The target was Internalin-A from Moraxella equi.

Target sequence: MLFLNENEIQDFSALANLTQLTTLWLCHNQIQDISALANLTQLTKLDLSDNDIQDISILANLKQLTRLYFWKNQIQEISVLVNLINLEDLDLRDNPINPQDIEWLRQQLPNCYIYF

Starting binder: PPSKLLSEYVKDGEEMSVKEFADILDKIKKKHPNVVIAVKAFFEDGSLILGDLIVDEEEAEEKLELLAKDEYNEEEVNRVRISKDDIVRKEKN

Here is the predicted structure of the unmutated complex.
């Protein structure tokens, strides 16, 4: 059973049941699919840095987030982040994001410190 | 102290299902509604490890930053091993 760890990347789906979490660190895990996090609506701090994430659309429901870290991922589309009006810190460094979209996002979230 | 609450239900390094762990956290939150439940998840030897910290809300910020850096005192962090068979084989159900 070589590379069972590759199959167990989907094992993060078990986290969907931990709905009481307010802080979650999943950095350095080769994650691509974060749909398991969709029901963790009590999260205020989420670190997904150094993964292989592209689609962040499920974050639209995580409106209590104040700190969100996506350093070193594969994110291009960030429009969903405007829904996260409580963000205070956002790290988007080392993602293939158009800098004009970062400037647009700063205008939409003027109270959020965005690292790019 | 809130950081010791999980040790009343589990031994450090104990293996359990994710559902058993979720039920324990729910019981803790219901009894202590003002605690913060934080989890750092990573793989070790093909198993999902949940390092948790349960703290009161007033002191959560500094303690959670220490947990994120793995600089927190091990005596105040419980580690739970999520059963490899439970996660891998039951995801197909």
């Amino acid at each position: 059973m070589l590379f069972l760890n590759e199959n167990e990347i989907q094992d993060f789906s078990a986290l969907a049941n931990l709905t009481q979490l307010t802080t979650l660190w999943l950095c350095h895990n080769q994650i691509q699919d974060i749909s398991a996090l969709a029901n963790l609506t009590q999260l205020t701090k989420l670190d997904l840095s150094d993964n292989d994430i592209q689609d962040i659309s499920i974050l639209a429901n995580l409106k209590q987030l104040t700190r969100l870290y996506f350093w070193k991922n594969q994110i291009q589309e960030i429009s969903v982040l405007v829904n996260l009006i409580n963000l205070e810190d956002l790290d988007l460094r080392d993602n293939p994001i158009n800098p004009q979209d970062i400037e647009w996002l700063r205008q939409q979230l003027p109270n959020c410190y965005i690292y790019f | 102290p809130p950081s010791k609450l999980l040790s009343e239900y589990v031994k450090d390094g104990e293996e359990m299902s994710v559902k058993e762990f979720a039920d324990i956290l729910d019981k803790i939150k219901k009894k202590h509604p003002n605690v913060v439940i934080a989890v750092k998840a990573f793989f070790e030897d093909g198993s999902l490890i949940l390092g948790d910290l349960i703290v009161d809300e007033e002191e959560a910020e500094e303690k959670l930053e220490l947990l994120a850096k793995d600089e927190y005192n091990e005596e105040e962090v419980n580690r739970v091993r999520i059963s490899k068979d439970d996660i891998v084989r039951k995801e197909k159900n």

Nothing was measured in a lab: the structures and the effect of every swap were computed.

The first step swapped G to H at binder position 46 and K to Y at 84, both in loops. G46 had grazed target E8, while K84 had no stable contact. The pair was expected to hurt, so the starting design remained the reference. The variant could not be placed confidently on the target, and neither swap could be singled out.

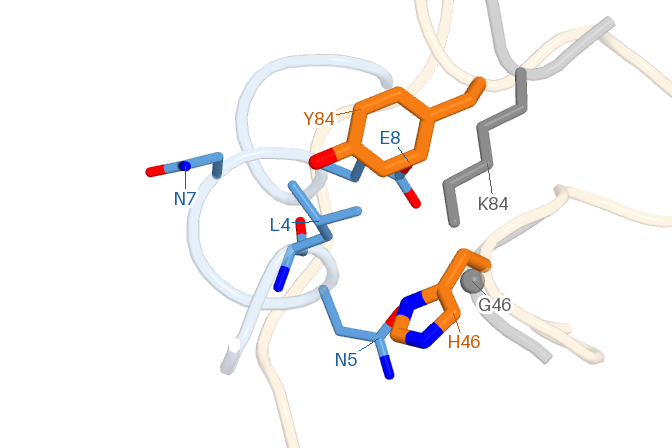
G to H at 46 and K to Y at 84, overlaid on the reference pose near target N7 and E8, with old side chains gray, new ones orange and target residues blue. Dashes in these pictures mark polar contacts in a single prediction; the description keeps to bonds found in a majority of the models.

Next came D to I at position 52, a site in the binder's third strand with no lasting target contact. This was a better predicted binder and became the reference. I52 made no lasting contact either, so any benefit was probably indirect; isoleucine generally suits strands better than aspartate does.

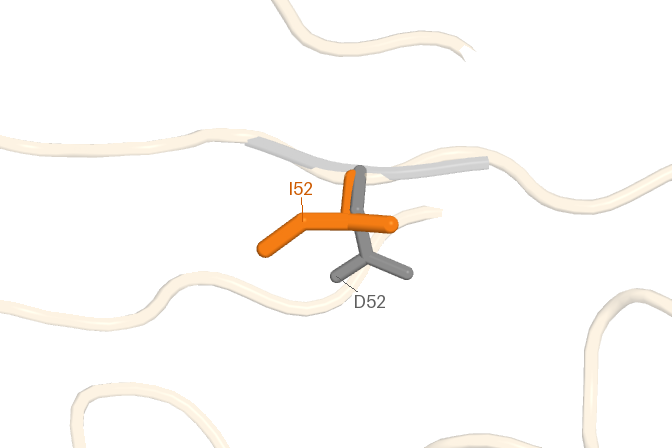
D to I at 52, with no target residue close enough to draw.

Step three combined A to V at position 41, L to F at 48 and L to I at 64. In the binder's second strand, A41 had hydrogen-bonded through its backbone to target W25 and N29. L48, in the third strand, had rested on target F12, and L64, in the third helix, on T23, W25 and K45. Predicted binding was far weaker, and the swaps were dropped. No reliable pose emerged; added bulk or branching may have crowded any of these sites.

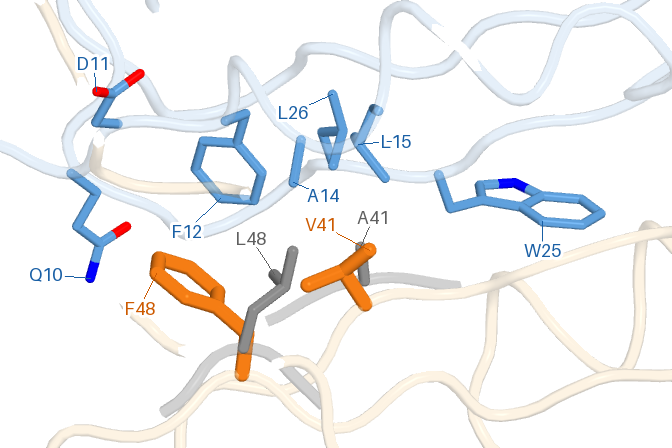
A to V at 41 and L to F at 48, overlaid on the reference pose beside target F12, L15 and W25.

Step four swapped A to Y at position 41 and F to T at 42. Beside A41 and its backbone bonds, binder F42 had only brushed target N29. This was a much poorer predicted binder, and the reference stood. Again there was no trustworthy pose. Both replacements for A41 were larger, which suggested limited room, though neither was tested alone.

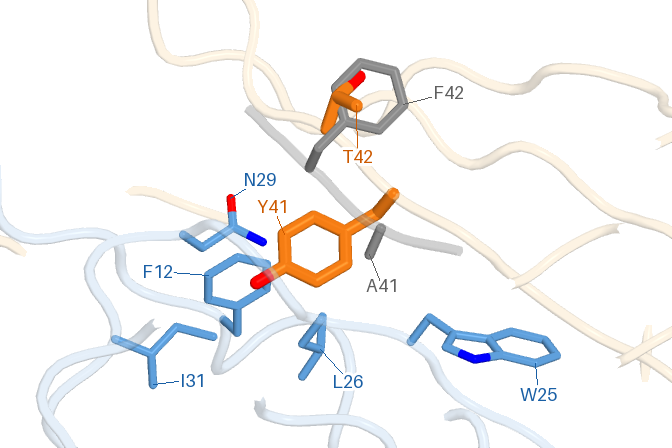
A to Y at 41 and F to T at 42, overlaid on the reference pose near target W25, L26 and N29.

Step five paired L to F at position 67 with D to G at 86. Binder L67, in the third helix, had leaned on target W25; D86, in the fifth strand, had no regular target contact. The design was predicted to bind much more tightly and became the reference. F67 stayed on W25, and G86 made no stable contact. Binder A22, A41 and I82 newly reached target N17, L26 and A14, respectively, while binder I37 lost a backbone bond to target T23. Aromatic packing on tryptophan was a plausible contributor, but the credit belonged to the pair.

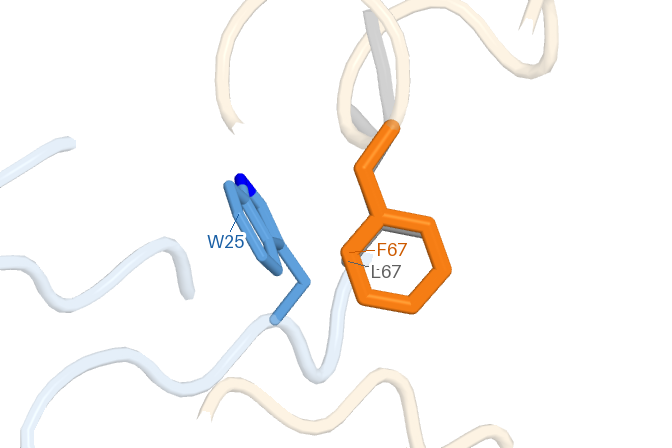
L to F at 67, beside target W25.

Step six brought A to Y at position 22, L to F at 48 and A to S at 68. Binder A22, in the second helix, had touched target N17; L48 had lain against target F12 and L15, and A68 against W25. The combination was expected to hurt badly and was discarded. With no dependable pose, crowding by either new ring was only a guess.

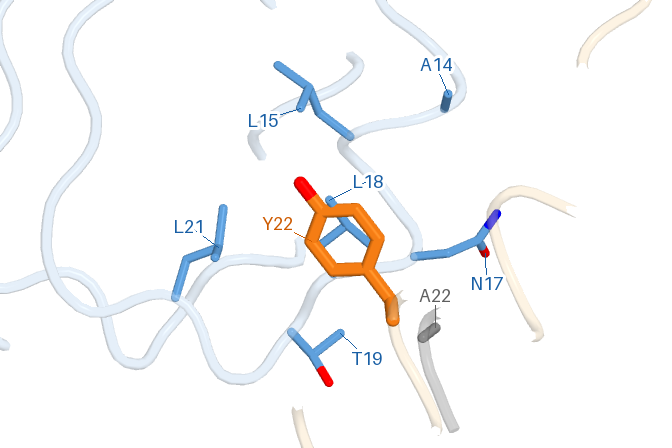
A to Y at 22, overlaid on the reference pose near target N17 and L18.

Step seven swapped E to D at position 65, a third-helix site that had no persistent target contact in the reference. Predicted binding was essentially unchanged, and E65 stayed. D65 found no steady partner either, so shortening the acid apparently cost little.

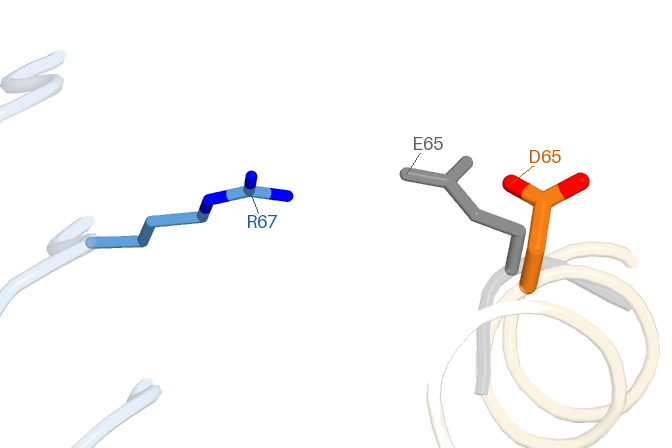
E to D at 65, near target R67.

In step eight the swaps were V to I at position 10 and F to P at 43. The binder's loop residue V10 had no stable target contact, whereas F43, in the second strand, had covered target Q10, D11 and F12. The variant was predicted to bind more weakly and was set aside. I10 remained unengaged, and P43 touched target E8 instead. Binder L48 picked up target D11, but binder A38 lost W25. Losing the aromatic ring seemed the likelier cause, although the swaps were not separated.

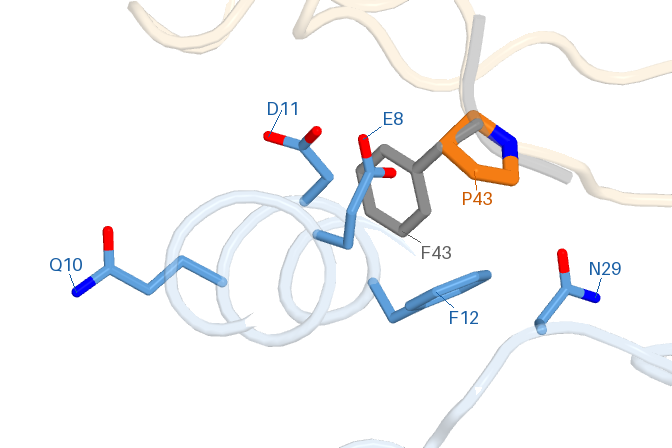
F to P at 43, near target E8, Q10, D11 and F12.

Step nine was L to E at position 64, where the leucine had been sitting against target W25. It was expected to help and became the reference. E64 packed against target T23 and W25, hydrogen-bonded to T23 and formed a salt bridge with K45. Binder E61 also gained a bridge to K45, while binder A41 lost target L26. Glutamate probably suited this mixed surface because its carbon stem could lie on the ring while its charged tip reached polar partners.

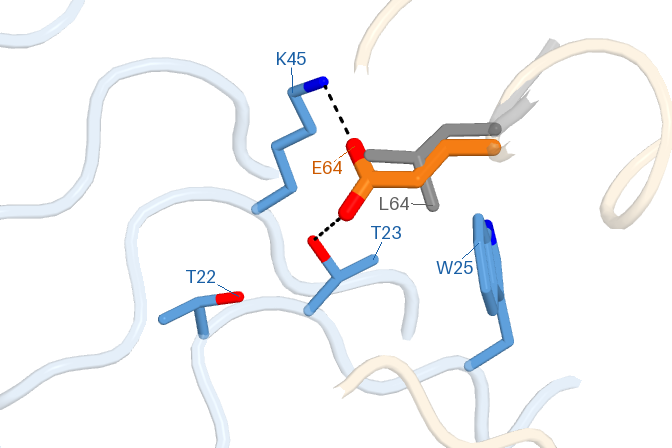
L to E at 64, among target T23, W25 and K45.

Step ten swapped F to Y at position 21, in the binder's second helix, where the ring had only skimmed target L18. The result was a poorer predicted binder, so F21 stayed. Y21 skimmed L18 just as lightly, and the contacts offered no explanation.

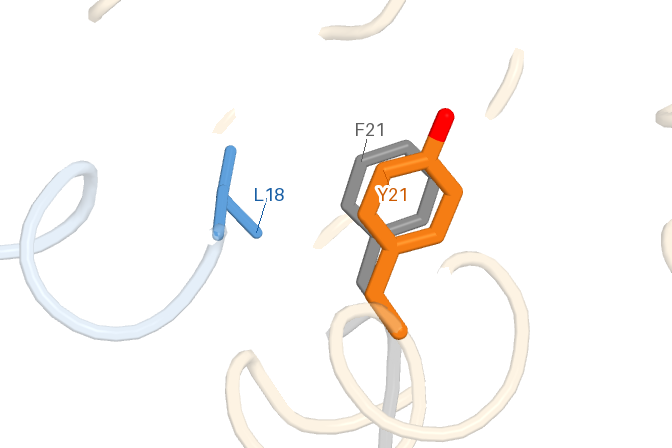
F to Y at 21, beside target L18.

Step eleven changed A to I at position 22, next to target N17. Binding was predicted to be much weaker, and the alanine was kept. I22 touched target N17 and L18, but binder V18 lost its hold on target A14. A larger side chain may have propped the helix away, which would also fit the earlier result with tyrosine.

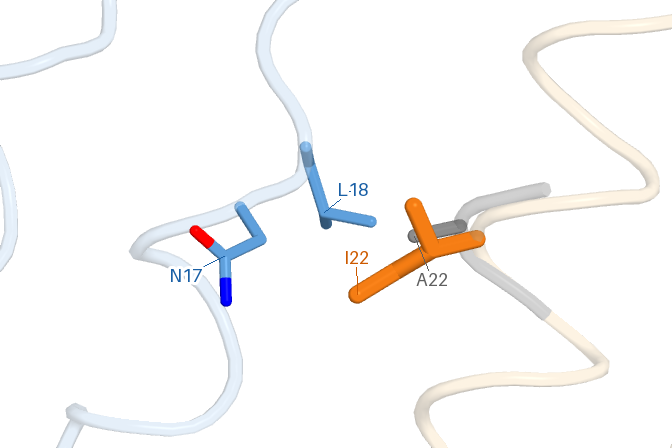
A to I at 22, beside target N17 and L18.

Step twelve combined E to D at position 61 and E to L at 64. Binder E61 had formed salt bridges with target K45 and R67, and E64 had engaged T23, W25 and K45. Together the swaps were expected to hurt, and neither was kept. D61 had no stable contact and L64 retained only W25, so the lost polar network was the likely reason.

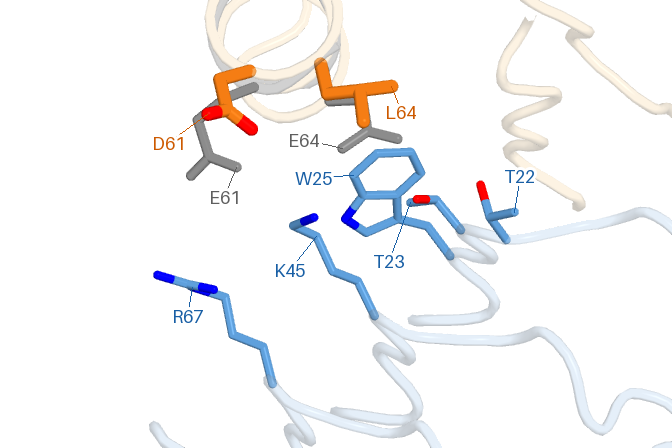
E to D at 61 and E to L at 64, near target T23, W25, K45 and R67.

Step thirteen made only E to D at position 61, shortening the acid that had bridged target K45 and R67. It made no appreciable difference to predicted binding, and the reference held. D61 kept the bridge to K45. The link to target R67 therefore looked dispensable, and the previous loss seemed to depend on removing binder E64.

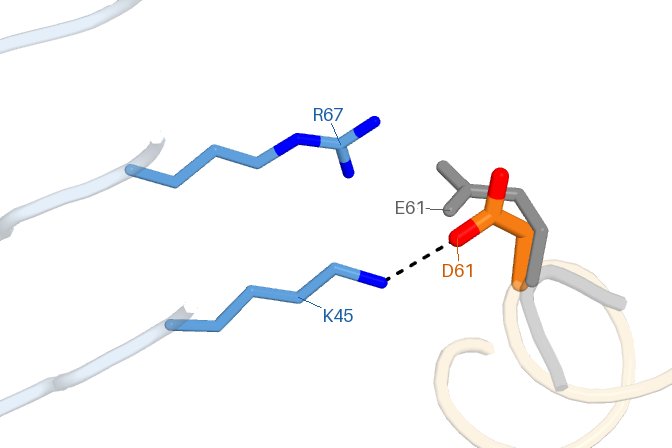
E to D at 61, near target K45 and R67.

Step fourteen swapped I to W at position 37, in the binder's second strand. I37 had nestled against target L21, with backbone hydrogen bonds to T22. This gave a far poorer predicted binder and was not adopted. W37 kept those contacts, touched target Q20 and added a backbone bond to T23. The contacts did not explain the drop, though the bulky ring may have strained local packing.

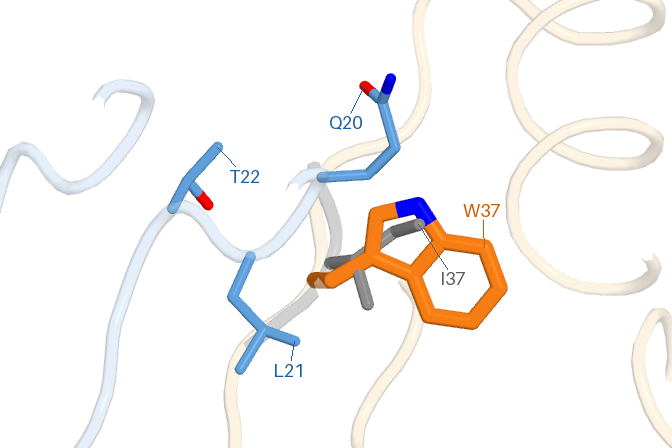
I to W at 37, beside target Q20, L21 and T22.

Step fifteen was A to S at position 68 alone, where the binder's third helix met target W25. The variant was predicted to bind about equally well, and A68 stayed. S68 still touched W25, so another small residue appeared acceptable, pointing to the other swaps as the trouble in step six.

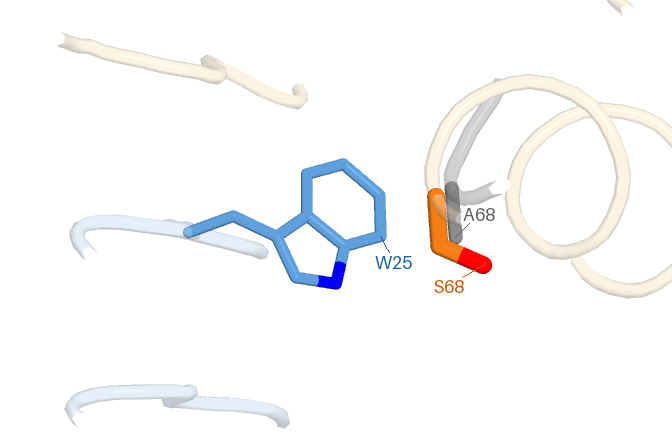
A to S at 68, beside target W25.

Step sixteen made the swaps D to V at position 26, V to L at 36 and F to M at 67. Binder D26, in the second helix, had grazed target T19 and Q20; V36, in the second strand, had grazed T22; and F67 had rested on W25. The trio was expected to help and became the reference. V26 now packed against target Q20 and L36 against T22, while M67 held W25. Closer nonpolar packing may have been responsible, but no swap was isolated.

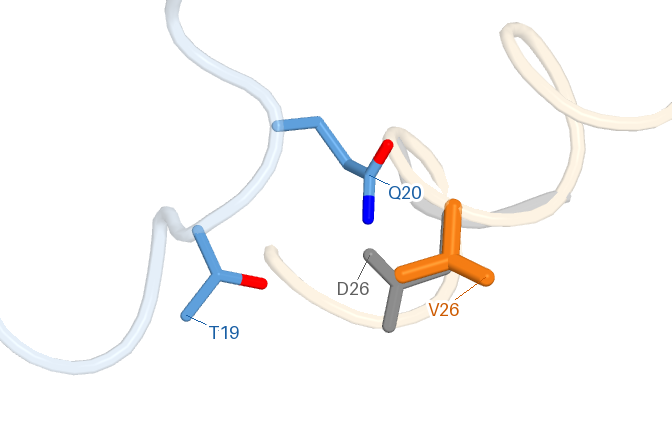
D to V at 26, near target T19 and Q20.

Step seventeen swapped M to Q at position 67, replacing the methionine that lay on target W25. Predicted binding weakened, so M67 stayed. Q67 hardly reached the ring, and binder A38 and E64 lost their packing on it too. Leucine, phenylalanine and methionine had all maintained contact, suggesting that the site needed a hydrophobic side chain rather than a polar amide.

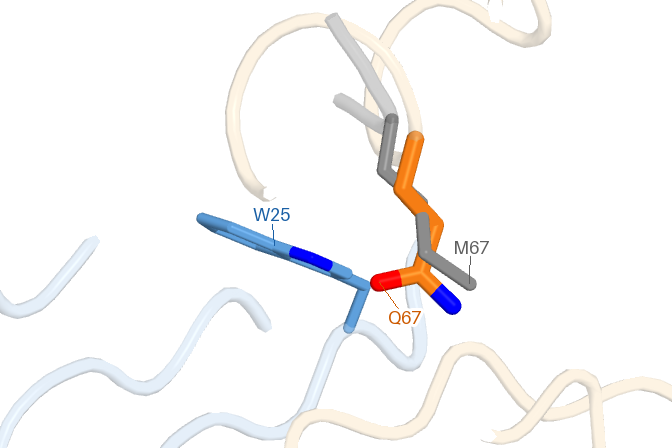
M to Q at 67, beside target W25.

The best design came from step sixteen and was a far better predicted binder than the start. It carried D to V at 26, V to L at 36, D to I at 52, L to E at 64, L to M at 67 and D to G at 86.

Final binder: PPSKLLSEYVKDGEEMSVKEFADILVKIKKKHPNVLIAVKAFFEDGSLILGILIVDEEEAEEKEELMAKDEYNEEEVNRVRISKDGIVRKEKN

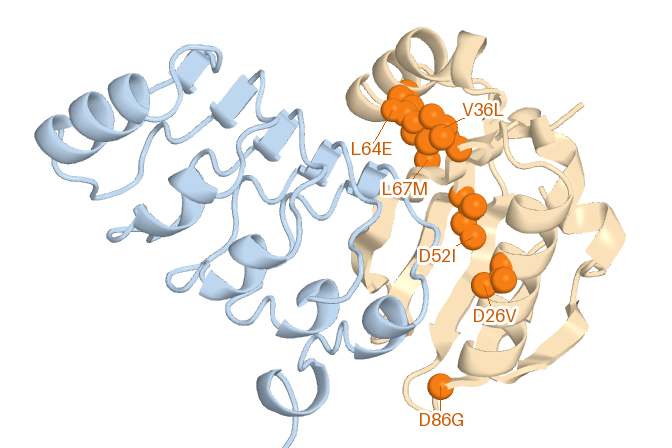
The final complex, with the target pale blue, the binder pale orange and side chains that differ from the start as orange spheres.

Overall, the predictions favored a binder strand, I37 through A41, paired by its backbone with target T22, T23 and W25. Target W25 was the hub, best surrounded by a hydrophobic residue at binder position 67, small ones at 38 and 68, and a glutamate at 64 that also reached target T23 and K45. Either acid served at binder position 61. Binder F43, L48 and L50 covered the patch around target F12 and L15, while V18, A22, V26 and L36 lined target A14, N17, Q20 and T22.

The predictions argued against extra bulk at binder positions 22 and 37, tyrosine at 21 and glutamine at 67. Larger residues at 41, phenylalanine at 48 and proline at 43 also looked risky, though they were tried only in combinations.